# Editing a minibinder against fibroblast growth factor 18

The target is bovine fibroblast growth factor 18.

Target sequence: EENVDFRIHVENQTRARDDVSRKQLRLYQLYSRTSGKHIQVLGRRISARGEDGDKYAQLLVETDTFGSQVRIKGKETEFYLCMNRKGKLVGKPDGTSKECVFIEKVLENNYTALMSAKYSGWYVGFTKKGRPRKGPKTRENQQDVHFMKRYPKGQAELQKPFKYTTVTKRSRRIRPTHPG

Starting binder: ERRRREREEEEELARMEEEFDRMEEEVDRMFDENDDDGGDDPVERAFDRLGRFSIRLHRRMRRLRRRRRRQ

Co-folded model of the target and the binder:
């Protein structure tokens, strides 16, 4: 019976589910296993040619918890990484479309794959030169759709990996049990 | 007048978006014709050019939106 709804509710927000989630916003880079560089959101153009620390490779990732769904916004350009109906990776200034939602799948050896939530079976992927792959040509077990999350230098300790344990232990509020 | 300047800026933005679309189609065709991972230098240069143009385009969009909100 630990209710913590009060802290995020600015009074008219809706949680899609009953308490299911703590929405997370995290800042990191996505290292492409094939290009050896990081995903960049350059506006409408998407590539995987970012060096470590590249400002266009800093990604603000909005995550809903239980569904593992994410929206990925380039911090510098404020465009969202999306996949259109032709399977092409594109940046869009408005990320509310389902085309901008991906299902994060954690694979063996800690790599991550990102599957389009709208076009099931199509993944975010890049060639060795950092050019985007079309979704229909991607499969989950291909190296070019595998990424590693990497935090910017100097911020790794500020963004601890999510673990369920530490935050909720002090959700107990102070009880006013003293007779006034 | 501000309406004339705003209209001219929007027309320029539309031209830039059309140019981007044309460049993007050219790059996509080049990718289809060279679908190995090796990529030729002209393809890589076109891809780089598209990226730089993308940055300029997004900055123009943002600048226009900021001016319209001030008025």
């Amino acid at each position: 019976e630990e209710n913590v709804d009060f802290r995020i509710h600015v009074e008219n927000q809706t949680r899609a589910r009953d308490d299911v989630s703590r929405k997370q916003l995290r800042l990191y880079q996505l290292y492409s296993r094939t290009s050896g560089k990081h995903i960049q959101v350059l506006g409408r153009r998407i590539s995987a040619r970012g060096e470590d620390g590249d400002k266009y490779a800093q990604l603000l990732v909005e995550t809903d918890t239980f569904g593992s769904q994410v929206r990925i916004k380039g911090k510098e350009t404020e465009f969202y990484l999306c996949m259109n109906r032709k399977g092409k990776l594109v940046g869009k200034p408005d990320g509310t479309s389902k085309e901008c939602v991906f299902i994060e799948k954690v694979l063996e050896n800690n790599y991550t794959a990102l599957m389009s939530a709208k076009y099931s079976g199509w993944y975010v992927g890049f060639t060795k030169k950092g050019r985007p792959r079309k979704g229909p040509k991607t499969r989950e077990n291909q190296q070019d759709v595998h990424f590693m999350k990497r935090y910017p230098k100097g911020q790794a300790e500020l963004q601890k990996p999510f673990k369920y344990t530490t935050v909720t232990k002090r959700s107990r509020r102070i009880r006013p049990t003293h007779p006034g | 007048e501000r309406r004339r300047r705003e209209r001219e800026e929007e027309e320029e933005l539309a031209r830039m978006e059309e140019e981007f679309d044309r460049m993007e189609e050219e790059v996509d065709r080049m990718f289809d014709e060279n679908d190995d991972d090796g990529g030729d230098d002209p393809v890589e240069r076109a891809f780089d050019r598209l990226g730089r143009f993308s940055i300029r385009l997004h900055r123009r969009m943002r600048r226009l939106r900021r001016r319209r909100r001030r008025q």

All structures and binding effects described here are computed, not measured.

## Phenylalanine 20 to aspartate, phenylalanine 31 to tryptophan, glycine 51 to glutamine, isoleucine 55 to valine

In the starting binder, our initial baseline, Phe20 and Phe31 of the first helix rest against target Arg44 and Arg131, respectively. On the second helix, Gly51 grazes target Leu42 and Arg45, while Ile55 contacts Leu42 and Tyr56.

Introducing these edits is predicted to leave binding about the same, so the baseline stays. Asp20 pairs with target Arg44 and Arg45, Trp31 shifts to Pro132 through Lys134, and Gln51 hydrogen-bonds to Ser47. Val55 loses target Tyr56, and salt bridges disappear elsewhere, so gains and losses may cancel.

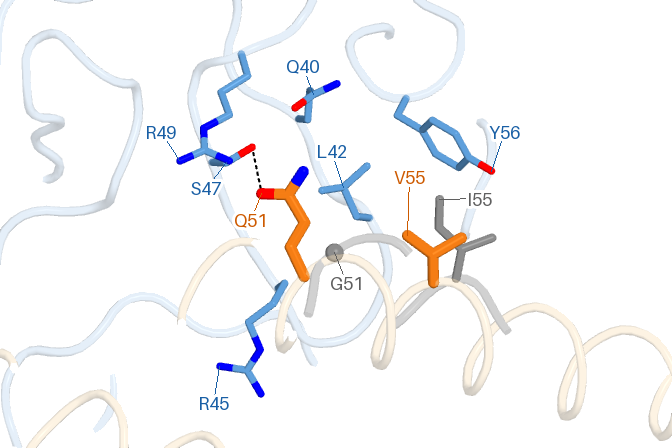
Glycine 51 to glutamine and isoleucine 55 to valine, with old side chains gray, new ones orange, and target residues including Leu42, Ser47 and Tyr56 blue. The close-ups each come from a single predicted structure, whose polar contacts are dashed; the discussion ignores those that don't recur across predictions.

## Phenylalanine 20 to glutamine, glutamate 24 to tryptophan, glutamate 44 to arginine, arginine 59 to valine

Binder Phe20 leans on target Arg44. Glu24 forms salt bridges with target Arg44 and Lys88, as Glu44 does with Arg49 and Arg131. Binder Arg59 hydrogen-bonds to target Tyr56, near Lys55.

With these edits in place, modelled engagement is far worse, and the candidate is dropped. Its placement is too uncertain to read contacts from. Removing acids that face a basic surface is a plausible cause, though no edit is isolated.

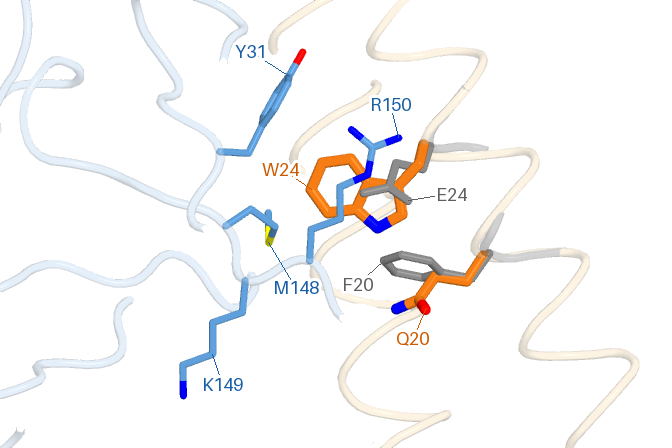
Glutamate 24 to tryptophan and phenylalanine 20 to glutamine, with the old binder overlaid on the new pose, near target Tyr31, Met148, Lys149 and Arg150.

## Aspartate 48 to glutamine

Asp48, on the binder's second helix, pairs with target Arg49.

The predicted effect is unfavorable for binding, so aspartate stays. Gln48 still touches that arginine but, being neutral, cannot form a salt bridge, which probably explains the loss.

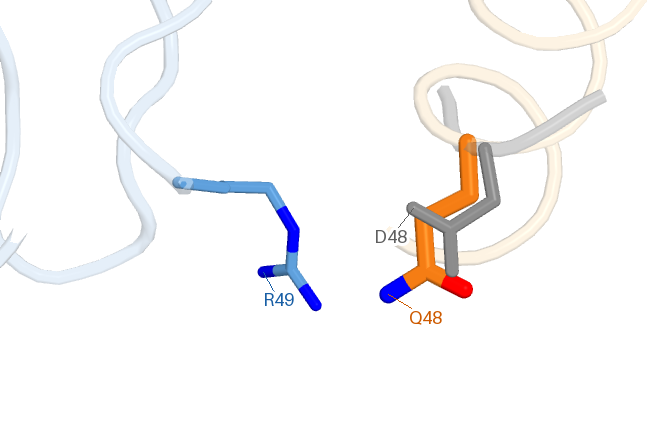
Aspartate 48 to glutamine, beside target Arg49.

## Serine 54 to alanine

Binder Ser54 hydrogen-bonds to the backbone of a target loop at Leu42, Arg44 and Arg45.

Introducing alanine is expected to leave binding intact, and the baseline stands. Ala54 gives up those bonds but still sits against target Leu42, while binder Glu24 and Asp28 pick up Arg45. The hydroxyl may be dispensable, or the new salt bridges may compensate.

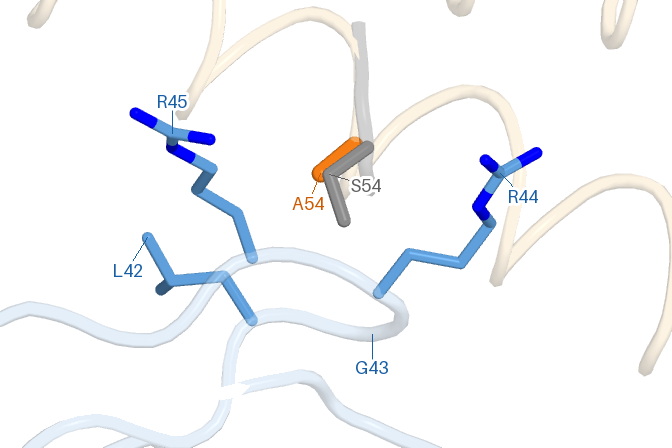
Serine 54 to alanine, with target Leu42 through Arg45.

## Isoleucine 55 to lysine

Binder Ile55 lies against target Leu42 and Tyr56, sharing a backbone hydrogen bond with the leucine.

With lysine in place, predicted engagement is worse than the baseline's, so isoleucine stays. Lys55 keeps both neighbors but loses the hydrogen bond. Valine lost it too, in a candidate that held level, so the likelier problem is a positive charge on a hydrophobic patch of an otherwise basic site.

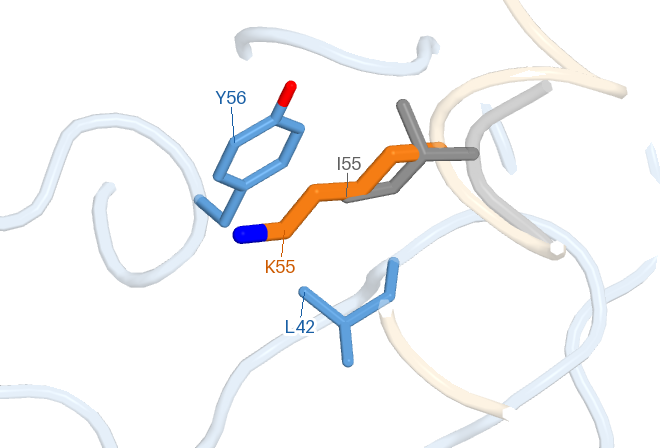
Isoleucine 55 to lysine, with target Leu42 and Tyr56.

## Glycine 39 to phenylalanine, glutamate 44 to tyrosine, aspartate 48 to glutamate, histidine 58 to leucine

Gly39, in the binder's connecting loop, just brushes target Arg131. Glu44 pairs with target Arg49 and Arg131, Asp48 shares Arg49, and His58 covers Thr77 and Phe79.

The computed effect on binding is unfavorable, and the set is discarded. Tyr44 rests on target Lys129, which Phe39 scarcely reaches. Glu48 touches target Arg49 without a salt bridge, and Leu58 loses Phe79. Lost charge pairing is a reasonable suspect, but the edits cannot be separated.

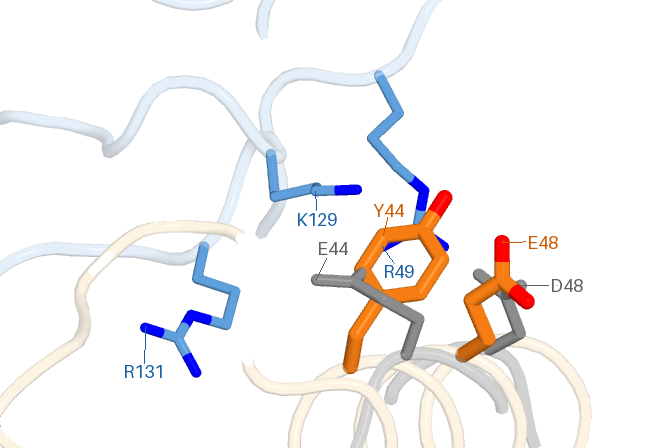
Glutamate 44 to tyrosine and aspartate 48 to glutamate, with target Arg49, Lys129 and Arg131.

## Glutamate 44 to aspartate

Besides pairing with target Arg49 and Arg131, binder Glu44 lies along Lys129.

Introducing the shorter acid is predicted to preserve binding, and the baseline is unchanged. Asp44 holds both arginines and adds a salt bridge to target Lys129, suggesting that charge matters more here than reach.

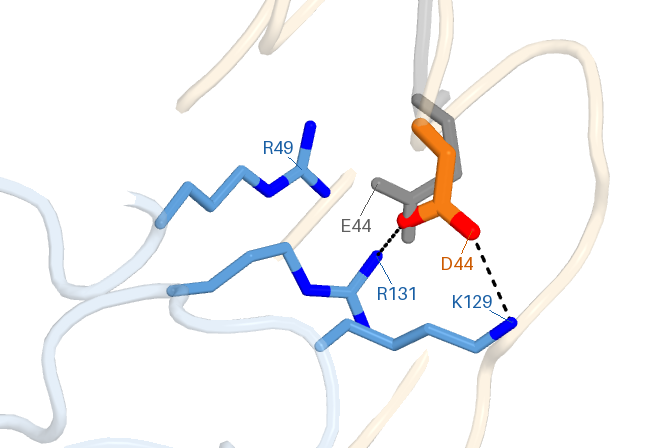
Glutamate 44 to aspartate, among target Arg49, Lys129 and Arg131.

## Phenylalanine 47 to tryptophan

Binder Phe47 sits between target loops, with Arg45, Ser47 and Arg49 on one side and Arg131 and Pro132 on the other.

With tryptophan in place, the target is predicted to be engaged better, and this candidate becomes the baseline. Trp47 keeps the arginines and serine, and touches target Gly130 instead of Pro132. The broader indole probably fills the space better and offers the arginines a more electron-rich face.

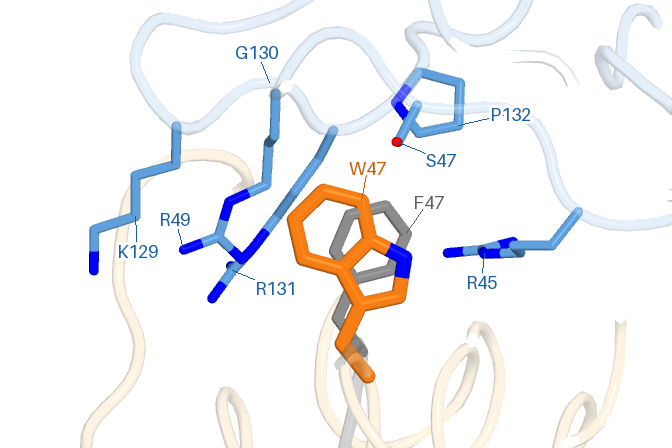
Phenylalanine 47 to tryptophan, with target Arg45, Ser47, Arg49 and Lys129 through Pro132.

## Histidine 58 to valine

Farther along the second helix, binder His58 meets target Thr77 and Phe79.

The modelled effect is favorable for binding, and valine joins the baseline. Val58 has the same partners, so the contacts alone do not explain the gain. A compact nonpolar group may suit this patch; the longer leucine missed Phe79, although other edits accompanied it.

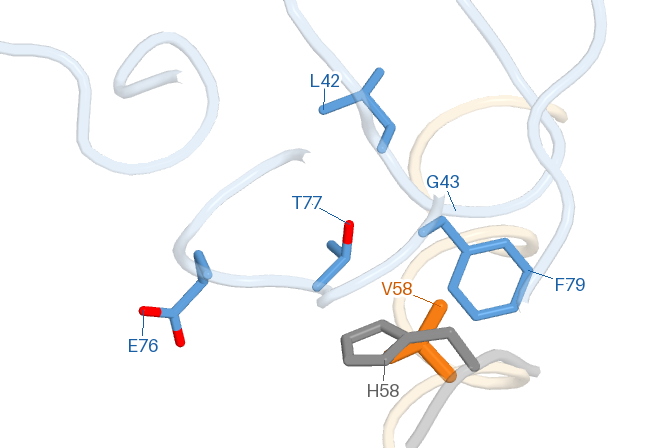
Histidine 58 to valine, near target Leu42, Thr77 and Phe79.

## Aspartate 48 to glutamate

Binder Asp48 still pairs with target Arg49, and this time glutamate comes alone.

Introducing it is expected to leave binding much as it is, so the baseline holds. Glu48 keeps the salt bridge, though binder Trp47 slips off target Ser47 and Arg49. Set beside glutamine, this suggests that the charge is what counts.

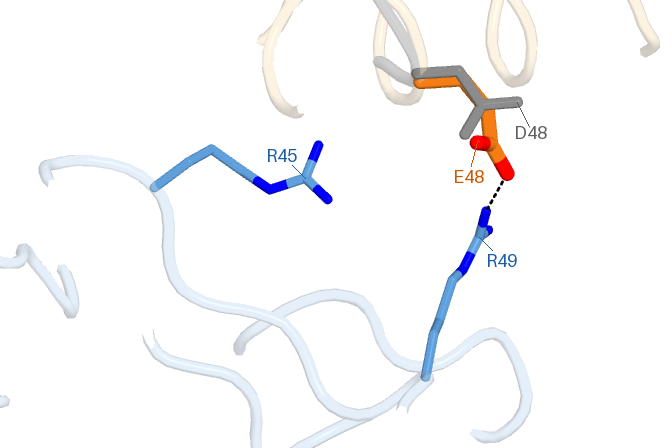
Aspartate 48 to glutamate, with target Arg45 and Arg49.

## Leucine 13 to isoleucine, glutamate 17 to asparagine, aspartate 32 to glutamate, aspartate 48 to glutamate

On the binder's first helix, Leu13 and Asp32 make no lasting target contact, and Glu17 only skims target Arg44. Asp48 pairs with target Arg49.

With these edits in place, computed engagement is better than the baseline's, and all are carried forward. Asn17 hydrogen-bonds to target Arg44, Glu32 forms a salt bridge with Lys134, and Glu48 keeps Arg49, while Ile13 stays off the interface. Since Glu48 alone was neutral, the new polar contacts are plausible contributors, but neither is tested separately.

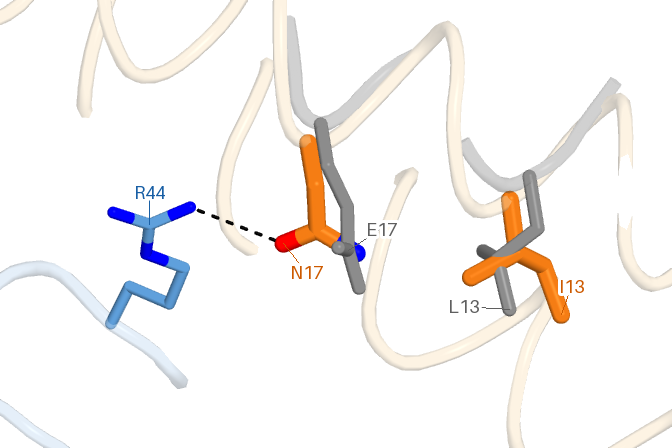
Glutamate 17 to asparagine and leucine 13 to isoleucine, with target Arg44.

## Glutamate 9 to aspartate

Glu9, early in the binder's first helix, has no regular partner on the target.

The predicted effect is neutral for binding, and the edit is not kept. Asp9 finds no partner either, as one would expect outside the interface.

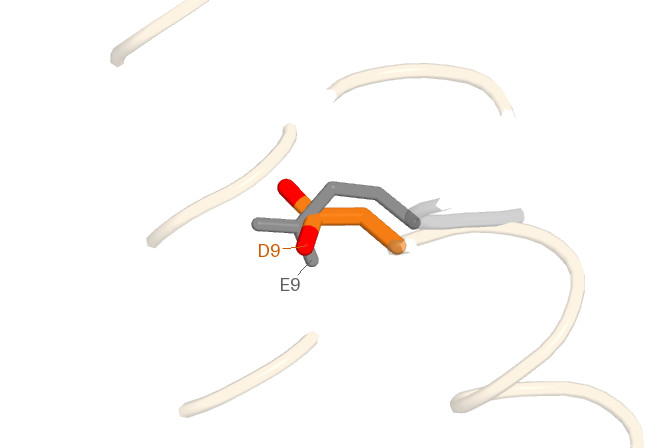
Glutamate 9 to aspartate, with no target residue close enough to draw.

## Glutamate 44 to tryptophan

In this baseline, binder Glu44 still bridges target Arg49 and Arg131.

Introducing tryptophan is predicted to lower binding, so glutamate stays. Trp44 lies against target Lys129 and Arg131, but the salt bridges are gone. Packing apparently cannot replace the charge, consistent with the candidates carrying tyrosine or arginine here.

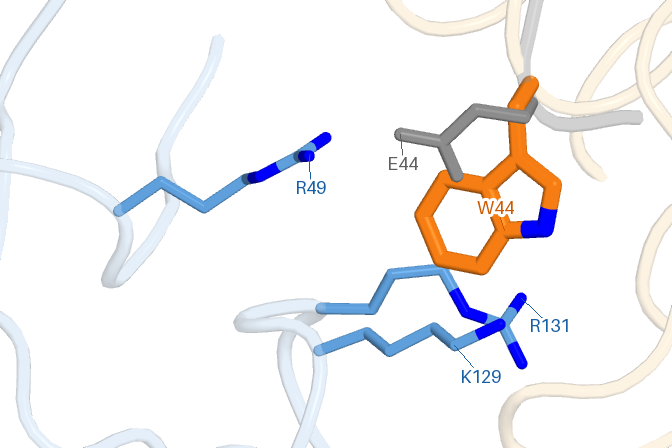
Glutamate 44 to tryptophan, with target Arg49, Lys129 and Arg131.

## Methionine 61 to phenylalanine

Met61, on the binder's second helix, rests on target Phe79 and Pro93.

With phenylalanine in place, modelled engagement is about as good, and the baseline remains. Phe61 covers the same residues, so this patch seems to accept either hydrophobic side chain.

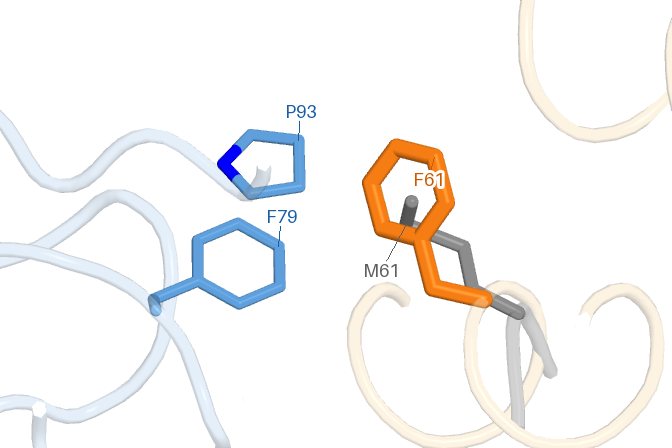
Methionine 61 to phenylalanine, with target Phe79 and Pro93.

## Aspartate 28 to glutamate

Asp28, on the binder's first helix, pairs with target Lys88.

The computed effect on binding is neutral, and aspartate stays. Glu28 keeps the salt bridge and also lies along the lysine. Nearby pairings reshuffle, with binder Glu32 losing target Lys134 and binder Asp35 gaining Lys137, perhaps an even trade.

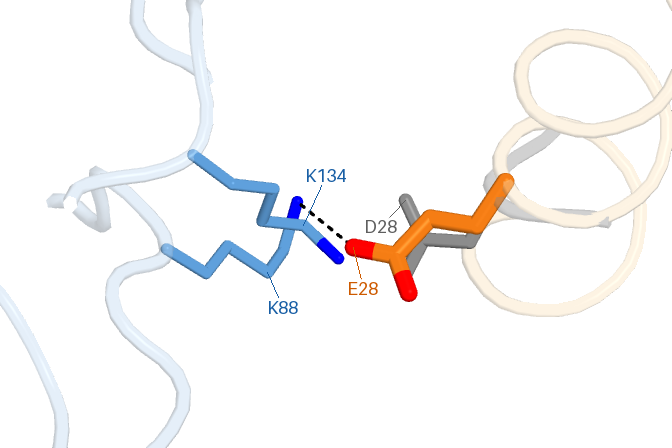
Aspartate 28 to glutamate, with target Lys88 and Lys134.

## The final design and what the target wants

The best design carries Ile13, Asn17, Glu32, Trp47, Glu48 and Val58. It is predicted to bind far better than the start, through a confidently modelled interface.

Final binder: ERRRREREEEEEIARMNEEFDRMEEEVDRMFEENDDDGGDDPVERAWERLGRFSIRLVRRMRRLRRRRRRQ

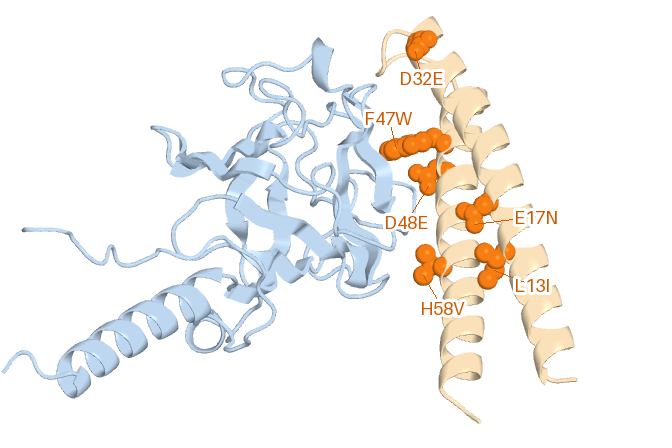
The final complex, with the target pale blue, the binder pale orange, and side chains that differ from the start as orange spheres.

The predictions favor an acidic binder face against this basic site. The clearest cases are binder positions 44 and 48, where aspartate or glutamate can pair with target Arg49. Binder Asp21, Glu24, Asp28, Glu32 and Asp36 extend that complementarity, and Asn17 adds hydrogen bonding to target Arg44, though their individual contributions are unresolved.

They also favor a large aromatic at binder position 47, with tryptophan lying between target Arg45 and Arg131. Beyond it come nonpolar side chains: isoleucine at 55 against target Leu42 and Tyr56, valine at 58 against Thr77 and Phe79, and methionine or phenylalanine at 61 against Phe79 and Pro93. Binder position 54 accepts serine or alanine.

The predictions argue against trading the acids at 44 and 48 for uncharged side chains, and against lysine at 55.